# Substitutions in an antibody Fv modelled against GrpE

The target is the nucleotide exchange factor GrpE from Actinomycetota, possibly a single domain: MAVDKNNALEEEIKLELANSQEIKDYAEKVKTMDKGALEAELARLDDALEDAEDEMKQMIRQTGVHVYAVQIEASRDEFEREKARISEKKRLVNEAL

Starting Fv, with heavy (HC) and light (LC) chains each numbered sequentially: VH: QVQLVQSGAEVKKPGSSVKVSCKASGGTFGNLGLSWVRQAPGQGLEWMGWIISLYGDTNYAQKFQGRVIITADESSNTAYMELNSLKSEDTAVYYCAKGEQRESRGIPLFRLDRLEIWGQGTMVTVSS VL: DIVLTQTPLSLPVSLGDQASISCRSSQSLLDSYQNYKLHWYLQKPGQSPKLLIYKLSYRVSGVPDRFSGSGSGTDFTLKISRVEAEDLGVYFCSQATDGDILTFGAGTKLELK

Predicted complex (target, then binder):
Amino acid sequence: MAVDKNNALEEEIKLELANSQEIKDYAEKVKTMDKGALEAELARLDDALEDAEDEMKQMIRQTGVHVYAVQIEASRDEFEREKARISEKKRLVNEAL
Amino acid sequence: QVQLVQSGAEVKKPGSSVKVSCKASGGTFGNLGLSWVRQAPGQGLEWMGWIISLYGDTNYAQKFQGRVIITADESSNTAYMELNSLKSEDTAVYYCAKGEQRESRGIPLFRLDRLEIWGQGTMVTVSS
Amino acid sequence: DIVLTQTPLSLPVSLGDQASISCRSSQSLLDSYQNYKLHWYLQKPGQSPKLLIYKLSYRVSGVPDRFSGSGSGTDFTLKISRVEAEDLGVYFCSQATDGDILTFGAGTKLELK
């Protein structure tokens, strides 16, 4: 039986985030930030998440109708990982607020 | 800075069509992404549709499906909104509007929902 | 389409009053990345609308800090701590479903008593 691919990717990303040195370093950086810095960082992350979503739409428009499904899927996985990293950073900033 | 300059006011008879232009100054070829919004006298804002000229991609509000055509001329950096089968309730100011030009990793990004730059508006009056 | 219901439709004030404008959506505006693409516009008489607040609570550059936006789920609020004459006009909330369909509230006219 085919495994739900979205569930498999979601679980892979959770493991990657749990073991990410980048996220661990970010969590320590957040502890040193005051309220004003946290609010500015949250605004930056919100814009970055919106840009990542728009990048995927733009990439599909530029290449998606003319590329193989495997290439499109690999690009989607990359964007889902980036969005998940940004979302995790947002979670850490919100916890510190 | 990007400015949006629209064509002048028009007076139309019922059953006719109108085509409003919106020229973006300071934009580059292929980067025109914008929405059309109208406002009847004394009333609120009503989104009609958007275009992303780079991809030839359009989207229309259901109310205007079949009556509105949004196009772009990339050589003149100009978008157009054509509304057909005009009725008196189509009397309104018609705006073009767009979001801030953004780019990520060399890819131009179009924000069509938070409308930061507005044209001056074009009054279209439909009267018998 | 997502319906935005603004209340009140008319808000008479005296200069210096606090003002509060509600926008309610027919369904949650929270996306899977915890963002709200809810925006506020001000239209002064005879002018084009101007973006005031974007993504729930971010003020456009040059917008005074007496303006604040807040909310969650389906309930959103724009507050003006001390109304000035330049704040008079019609306020609209807006939203977009993944950038495909934009809808606006009917507007709230902020006017002198």

All structures and binding changes here are computed predictions, not laboratory measurements.

## Trial 1

LC Asp98→Gln, in CDR-L3, leaves predicted binding about the same. Neither side chain keeps steady contact with the target, which may be why removing the charge matters little. The starting design remains the current lead.

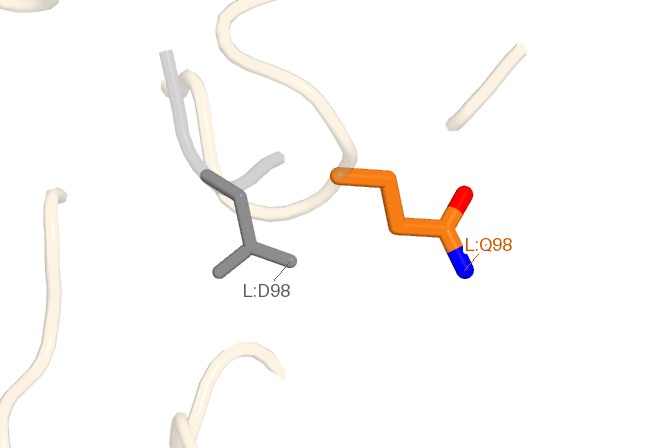
LC Asp98→Gln, overlaid on the new pose, with the old side chain gray, the new orange and no target residue (blue in other close-ups) near enough to draw. Each close-up shows one of several predicted models, with close polar atoms joined by dashes; a bond that most other predictions lack is treated as absent in the text.

## Trial 2

With HC Tyr55→Phe, in CDR-H2, the modelled interaction is essentially unchanged. Tyrosine hydrogen-bonds to target Gln58 and Gln62 and lies against both and Arg61, whereas phenylalanine only rests on Gln62. The hydroxyl seems dispensable, though a new salt bridge from LC Asp100 to target Arg61 may compensate. Tyrosine stays.

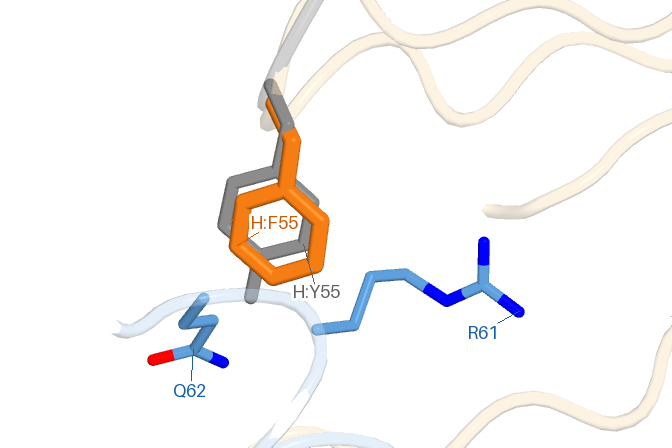
HC Tyr55→Phe, overlaid on the new pose, with target Arg61 and Gln62.

## Trial 3

HC Arg114→Tyr, in CDR-H3, makes little difference to predicted binding. Arginine's salt bridges to target Asp47 and Glu50 vanish, and tyrosine finds no lasting partner. HC Arg102 and LC Lys37 pick up those acids, suggesting that neighbouring positive charges can cover the loss. Arginine is retained.

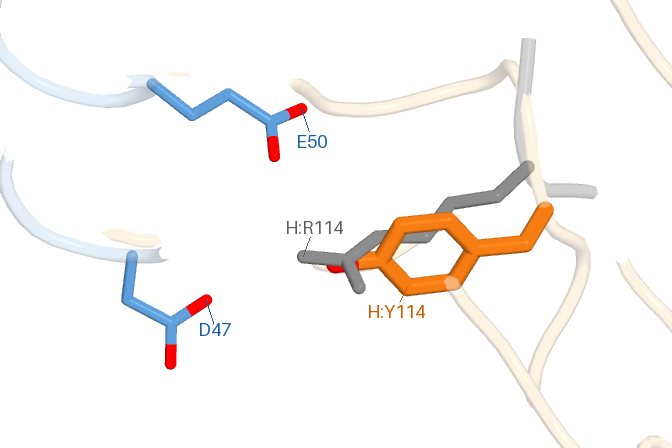
HC Arg114→Tyr with target Asp47 and Glu50.

## Trial 4

LC Asn35→Ile, in CDR-L1, is predicted to strengthen binding greatly. Asparagine hydrogen-bonds to target Lys90, while isoleucine settles against target Leu49 and Glu50. Covering a hydrophobic spot on this acidic helix plausibly pays more than an exposed hydrogen bond. Salt bridges also rearrange, with LC Lys37 gaining target Asp54. This variant becomes the current lead.

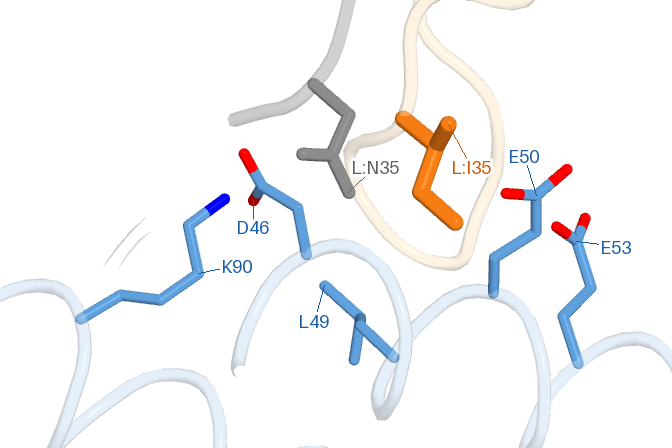
LC Asn35→Ile with target Asp46, Leu49, Glu50, Glu53 and Lys90.

## Trial 5

LC Ser57→Lys, in CDR-L2, has no appreciable effect on the modelled interaction. Serine makes no steady contact, and lysine only grazes target Leu42 and Asp46. An added positive charge apparently offers little when it forms no salt bridge. Serine stays.

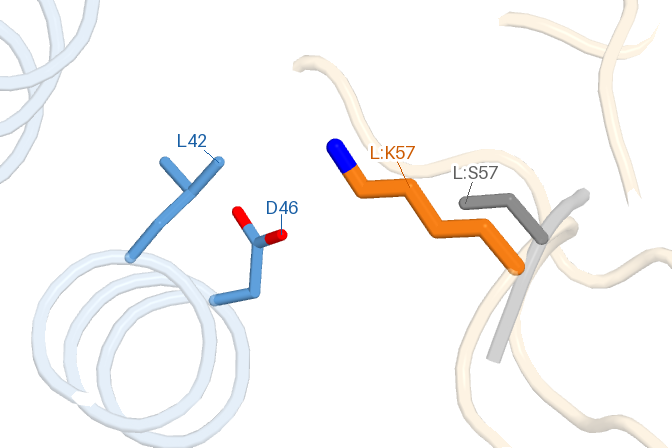
LC Ser57→Lys with target Leu42 and Asp46.

## Trial 6

HC Arg102→Thr / Ser104→Gly / Pro108→Ala / Arg114→Thr, all in CDR-H3, is predicted to weaken binding sharply. The Fv can no longer be placed reliably. In the current lead, the arginines pair with target Asp51 and Glu50, serine hydrogen-bonds to Glu55 and proline brushes Gln58. Lost charge and a looser loop could both contribute. The set is dropped.

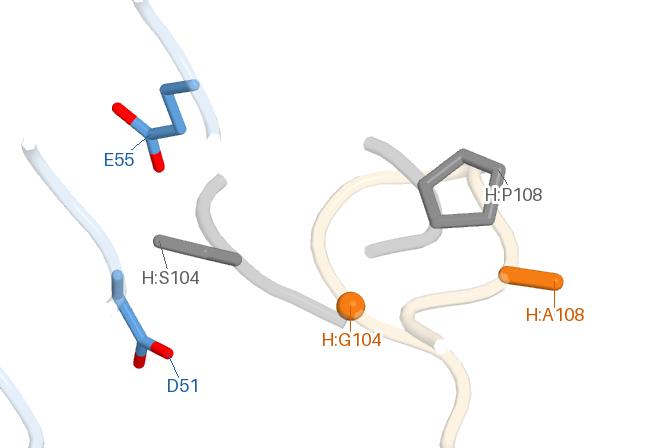
HC Ser104→Gly and Pro108→Ala, laid onto the earlier pose, with target Asp51 and Glu55.

## Trial 7

LC Tyr58→Met, in CDR-L2, probably weakens the modelled interaction. Tyrosine lies against target Ala43 and Asp46 and hydrogen-bonds to the latter, while methionine just skims Ala43. A flat ring with a polar tip may suit this end of the helix better than a flexible chain. Tyrosine is kept.

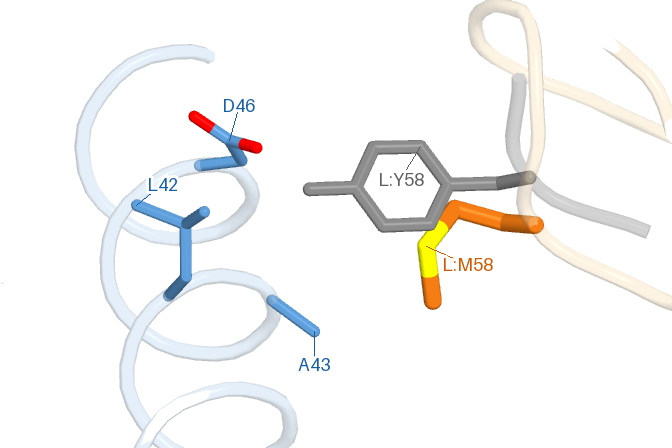
LC Tyr58→Met with target Leu42, Ala43 and Asp46.

## Trial 8

With HC Tyr55→Asn / Arg105→Tyr and LC Tyr33→Gln / Tyr58→Arg, the modelled interaction gets weaker. The Fv adopts a different pose. HC Tyr105 gives up arginine's salt bridge to target Glu55 and sits by Ala74, Ser75 and Glu78. LC Gln33 leaves the patch around target Leu49 for Lys57. LC Arg58 pairs with target Asp47, Glu50 and Asp51, but these bridges apparently cannot replace the original fit. Nothing carries forward.

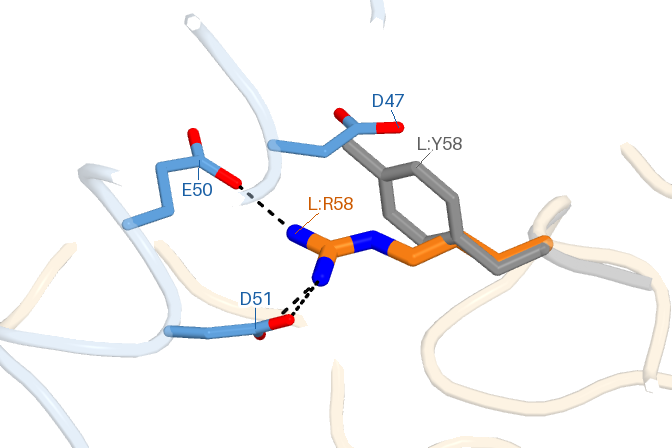
LC Tyr58→Arg, overlaid on the new pose, with target Asp47, Glu50 and Asp51.

## Trial 9

HC Arg105→Ile, in CDR-H3, is predicted to weaken binding severely. Arginine forms a salt bridge with target Glu55, and with isoleucine the model finds no dependable placement. Because this substitution comes alone, it points to Arg105 as an anchor, likely through its charge and reach. Arginine stays.

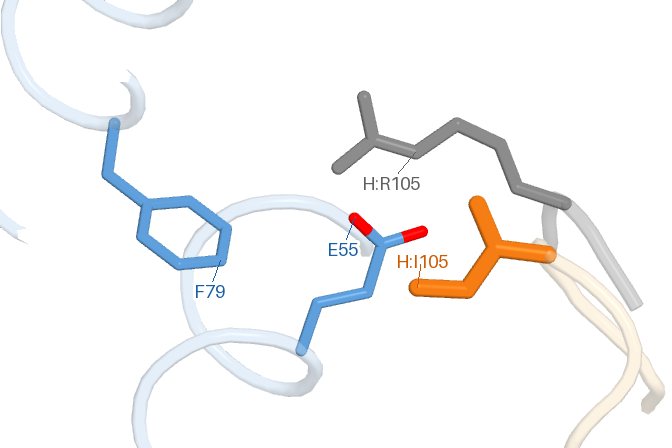
HC Arg105→Ile, laid onto the earlier pose, with target Glu55 and Phe79.

## Trial 10

HC Asp57→Gln with LC Tyr33→Lys / Tyr58→Phe weakens predicted binding. HC Gln57 trades a salt bridge to target Arg61 for a hydrogen bond. LC Lys33 loses the ring's contacts with target Leu49, Ala52, Glu53 and Lys83. LC Phe58 stays against the helix but cannot hydrogen-bond to target Asp46. Any of these losses could matter, and the current lead stands.

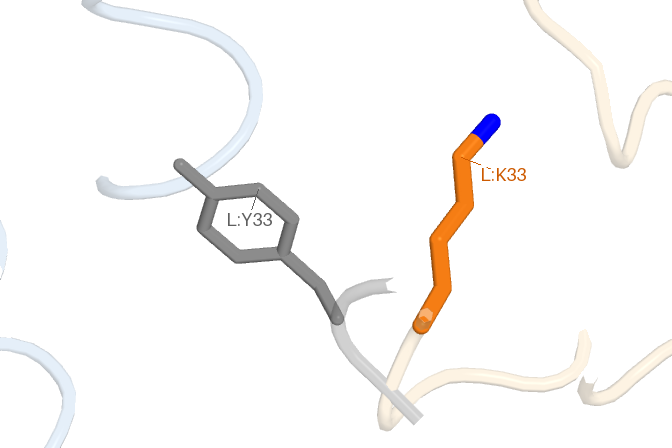
LC Tyr33→Lys, overlaid on the new pose, with no target residue near enough to draw.

## Trial 11

The modelled interaction gets much weaker with HC Leu109→Ser and LC Ser32→Ile / Tyr33→Asp. HC Ser109, in CDR-H3, loses leucine's contact with target Asp51, and LC Ile32 lacks serine's backbone hydrogen bond to target Lys83. LC Asp33 pairs with that lysine but sits close to target Glu53. Repulsion and reduced nonpolar contact may share the blame. All are discarded.

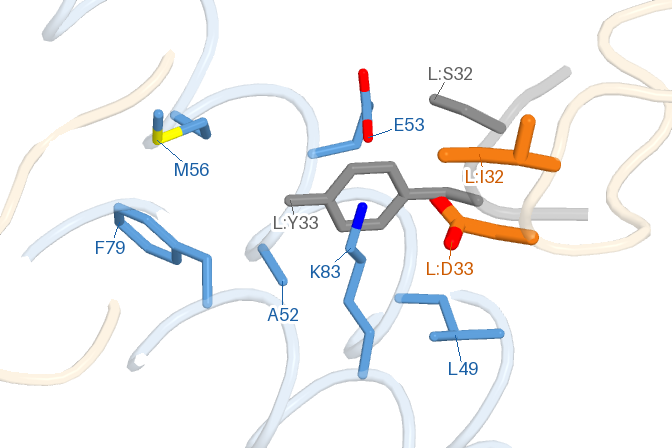
LC Tyr33→Asp and Ser32→Ile with target Leu49, Ala52, Glu53, Met56, Phe79 and Lys83.

## Trial 12

HC Trp50→Val, in CDR-H2, leaves predicted binding roughly level. Tryptophan leans on target Arg61, which the shorter valine does not reach. That contact at the edge of the site seems to contribute little. The current lead keeps tryptophan.

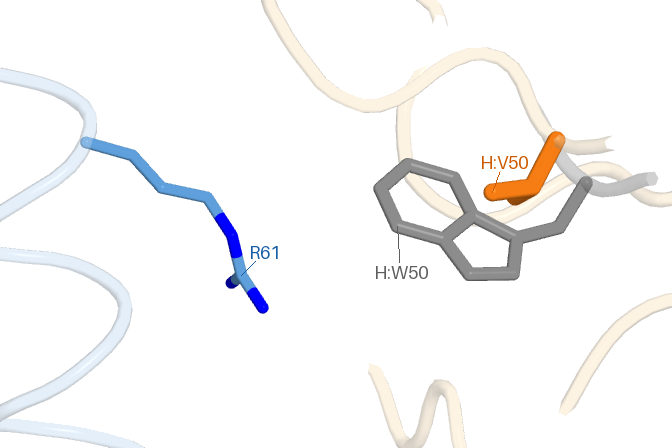
HC Trp50→Val with target Arg61.

## Trial 13

HC Tyr55→Trp / Pro108→Ile / Phe110→Ala with LC Asp98→Ser is predicted to weaken binding. HC Trp55 still meets target Gln62 but without a hydrogen bond. HC Ile108 loses a faint contact with target Gln58, HC Ala110 hydrogen-bonds to that residue through its backbone, and LC Ser98 stays clear of the target. These modest shifts do not clearly explain the decline. The set is dropped.

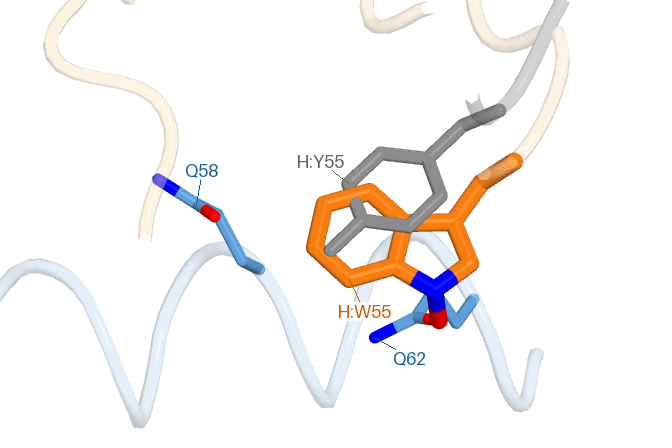
HC Tyr55→Trp with target Gln58 and Gln62.

## Trial 14

With HC Tyr55→Asn / Arg111→Tyr and LC Asp31→His / Gln34→Ser, predicted binding weakens greatly. HC Arg111, in CDR-H3, bridges target Glu50, Asp51 and Asp54, whereas tyrosine merely rests on Glu50. HC Asn55 also loses target Gln62. LC His31 removes a like-charge approach to target Glu53, and LC Ser34 grazes Lys90. Losing the arginine is a plausible cause, though it is not isolated. None is kept.

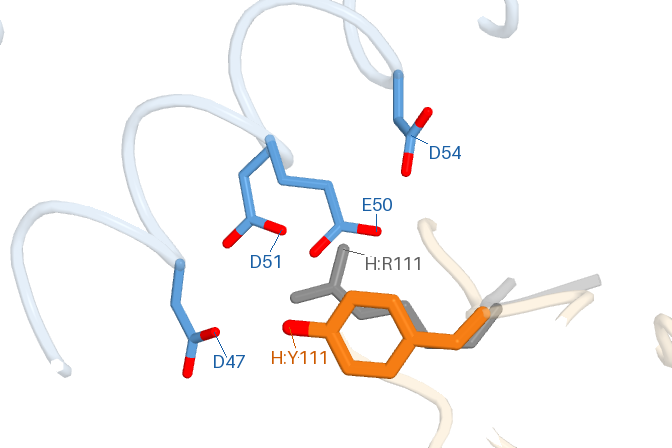
HC Arg111→Tyr with target Asp47, Glu50, Asp51 and Asp54.

## Trial 15

HC Arg114→Thr with LC Tyr33→Phe / Ile35→Asn makes the modelled interaction far weaker. HC Thr114 loses the salt bridge to target Glu50, while LC Phe33 remains against the Leu49 patch. LC Asn35 only brushes target Asp46, Leu49 and Lys90. Since this reverses trial 4, losing isoleucine is the likeliest explanation. The current lead is unchanged.

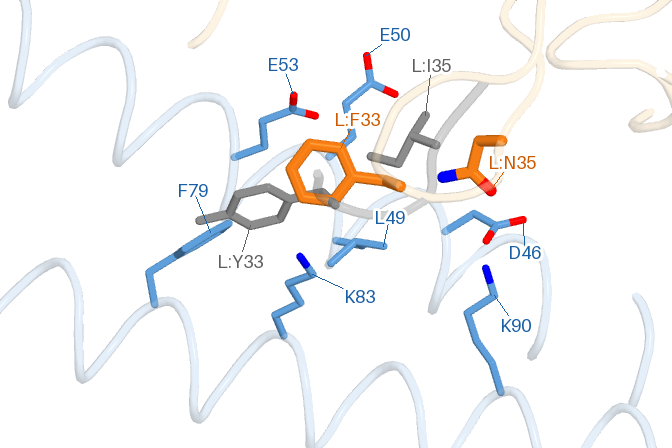
LC Tyr33→Phe and Ile35→Asn with target Asp46, Leu49, Glu50, Glu53, Phe79, Lys83 and Lys90.

## Trial 16

HC Pro108→Ile with LC Tyr33→Phe / Tyr36→Ile is predicted to strengthen binding. LC Phe33 keeps tyrosine's contacts and adds target Met56, suggesting a snugger nonpolar fit. HC Ile108, like proline, only skims target Gln58, and LC position 36 stays out of contact. HC Arg105 gains a salt bridge to target Glu82. No substitution can be credited alone, and all enter the current lead.

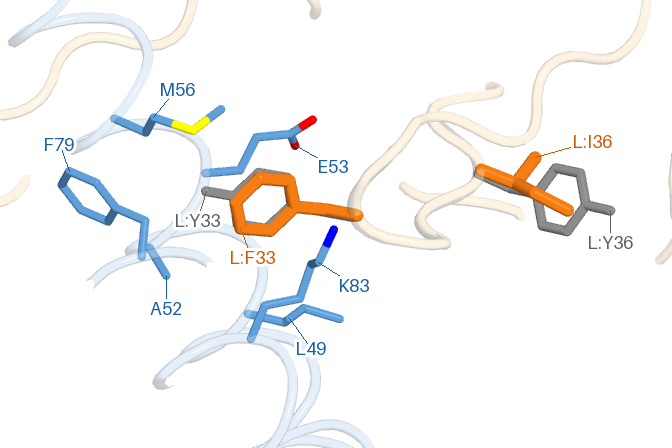
LC Tyr33→Phe and Tyr36→Ile with target Leu49, Ala52, Glu53, Met56, Phe79 and Lys83.

## Trial 17

With HC Arg102→Lys / Glu103→Ile / Ser104→Arg / Asp113→Asn, all in CDR-H3, the modelled interaction gets stronger. HC Lys102 pairs with target Asp47 as well as Asp51. HC Arg104 replaces a hydrogen bond to target Glu55 with salt bridges to Glu55 and Glu82. HC Asn113 turns a like-charge approach to target Glu50 into a hydrogen bond, while HC Ile103 removes an acid without touching the target. A more positive loop plausibly suits this acidic surface. The whole set carries forward.

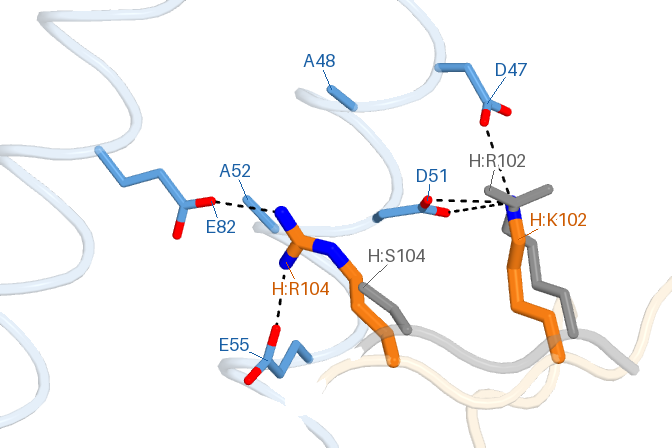
HC Ser104→Arg and Arg102→Lys with target Asp47, Ala48, Asp51, Ala52, Glu55 and Glu82.

## The resulting design

The best design combines trials 4, 16 and 17: VH: QVQLVQSGAEVKKPGSSVKVSCKASGGTFGNLGLSWVRQAPGQGLEWMGWIISLYGDTNYAQKFQGRVIITADESSNTAYMELNSLKSEDTAVYYCAKGEQKIRRGIILFRLNRLEIWGQGTMVTVSS VL: DIVLTQTPLSLPVSLGDQASISCRSSQSLLDSFQIIKLHWYLQKPGQSPKLLIYKLSYRVSGVPDRFSGSGSGTDFTLKISRVEAEDLGVYFCSQATDGDILTFGAGTKLELK

It is predicted to bind far more strongly than the starting Fv, with moderate confidence in the modelled interface.

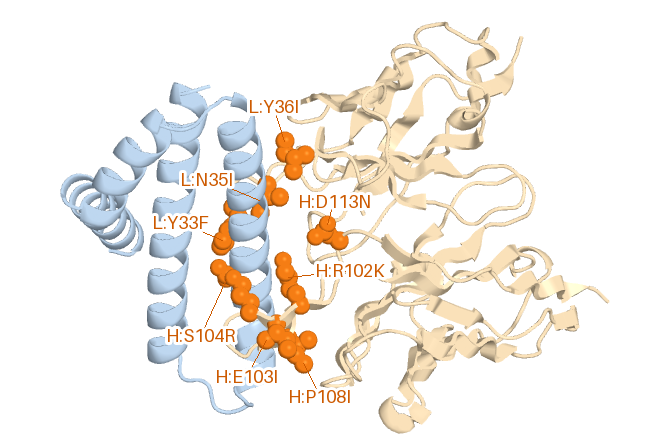
The final complex, with the target pale blue, the binder pale orange and side chains that differ from the start as orange spheres.

## What this target wants from a binder

The predictions favor a positively charged CDR-H3 facing the target's helical acids, Asp47, Glu50, Asp51, Asp54, Glu55 and Glu82. HC Arg105 has the clearest individual support. HC Arg111, Lys102, Arg104 and a neutral Asn113 are supported only by combined substitutions.

They also favor nonpolar side chains around target Leu49: isoleucine at LC 35, the largest single gain, and an aromatic ring at LC 33, with phenylalanine reaching target Met56. Tyrosine at LC 58 is probably worth keeping against target Ala43 and Asp46.

HC 50, 55 and 114 and LC 57 and 98 each tolerate the single substitution tried, without predicted benefit. The predictions argue against stripping positive charge from the core of CDR-H3, placing small polar or charged residues at LC 33, or returning LC 35 to asparagine. Extra salt bridges appear to help only when the pose and nonpolar contacts survive.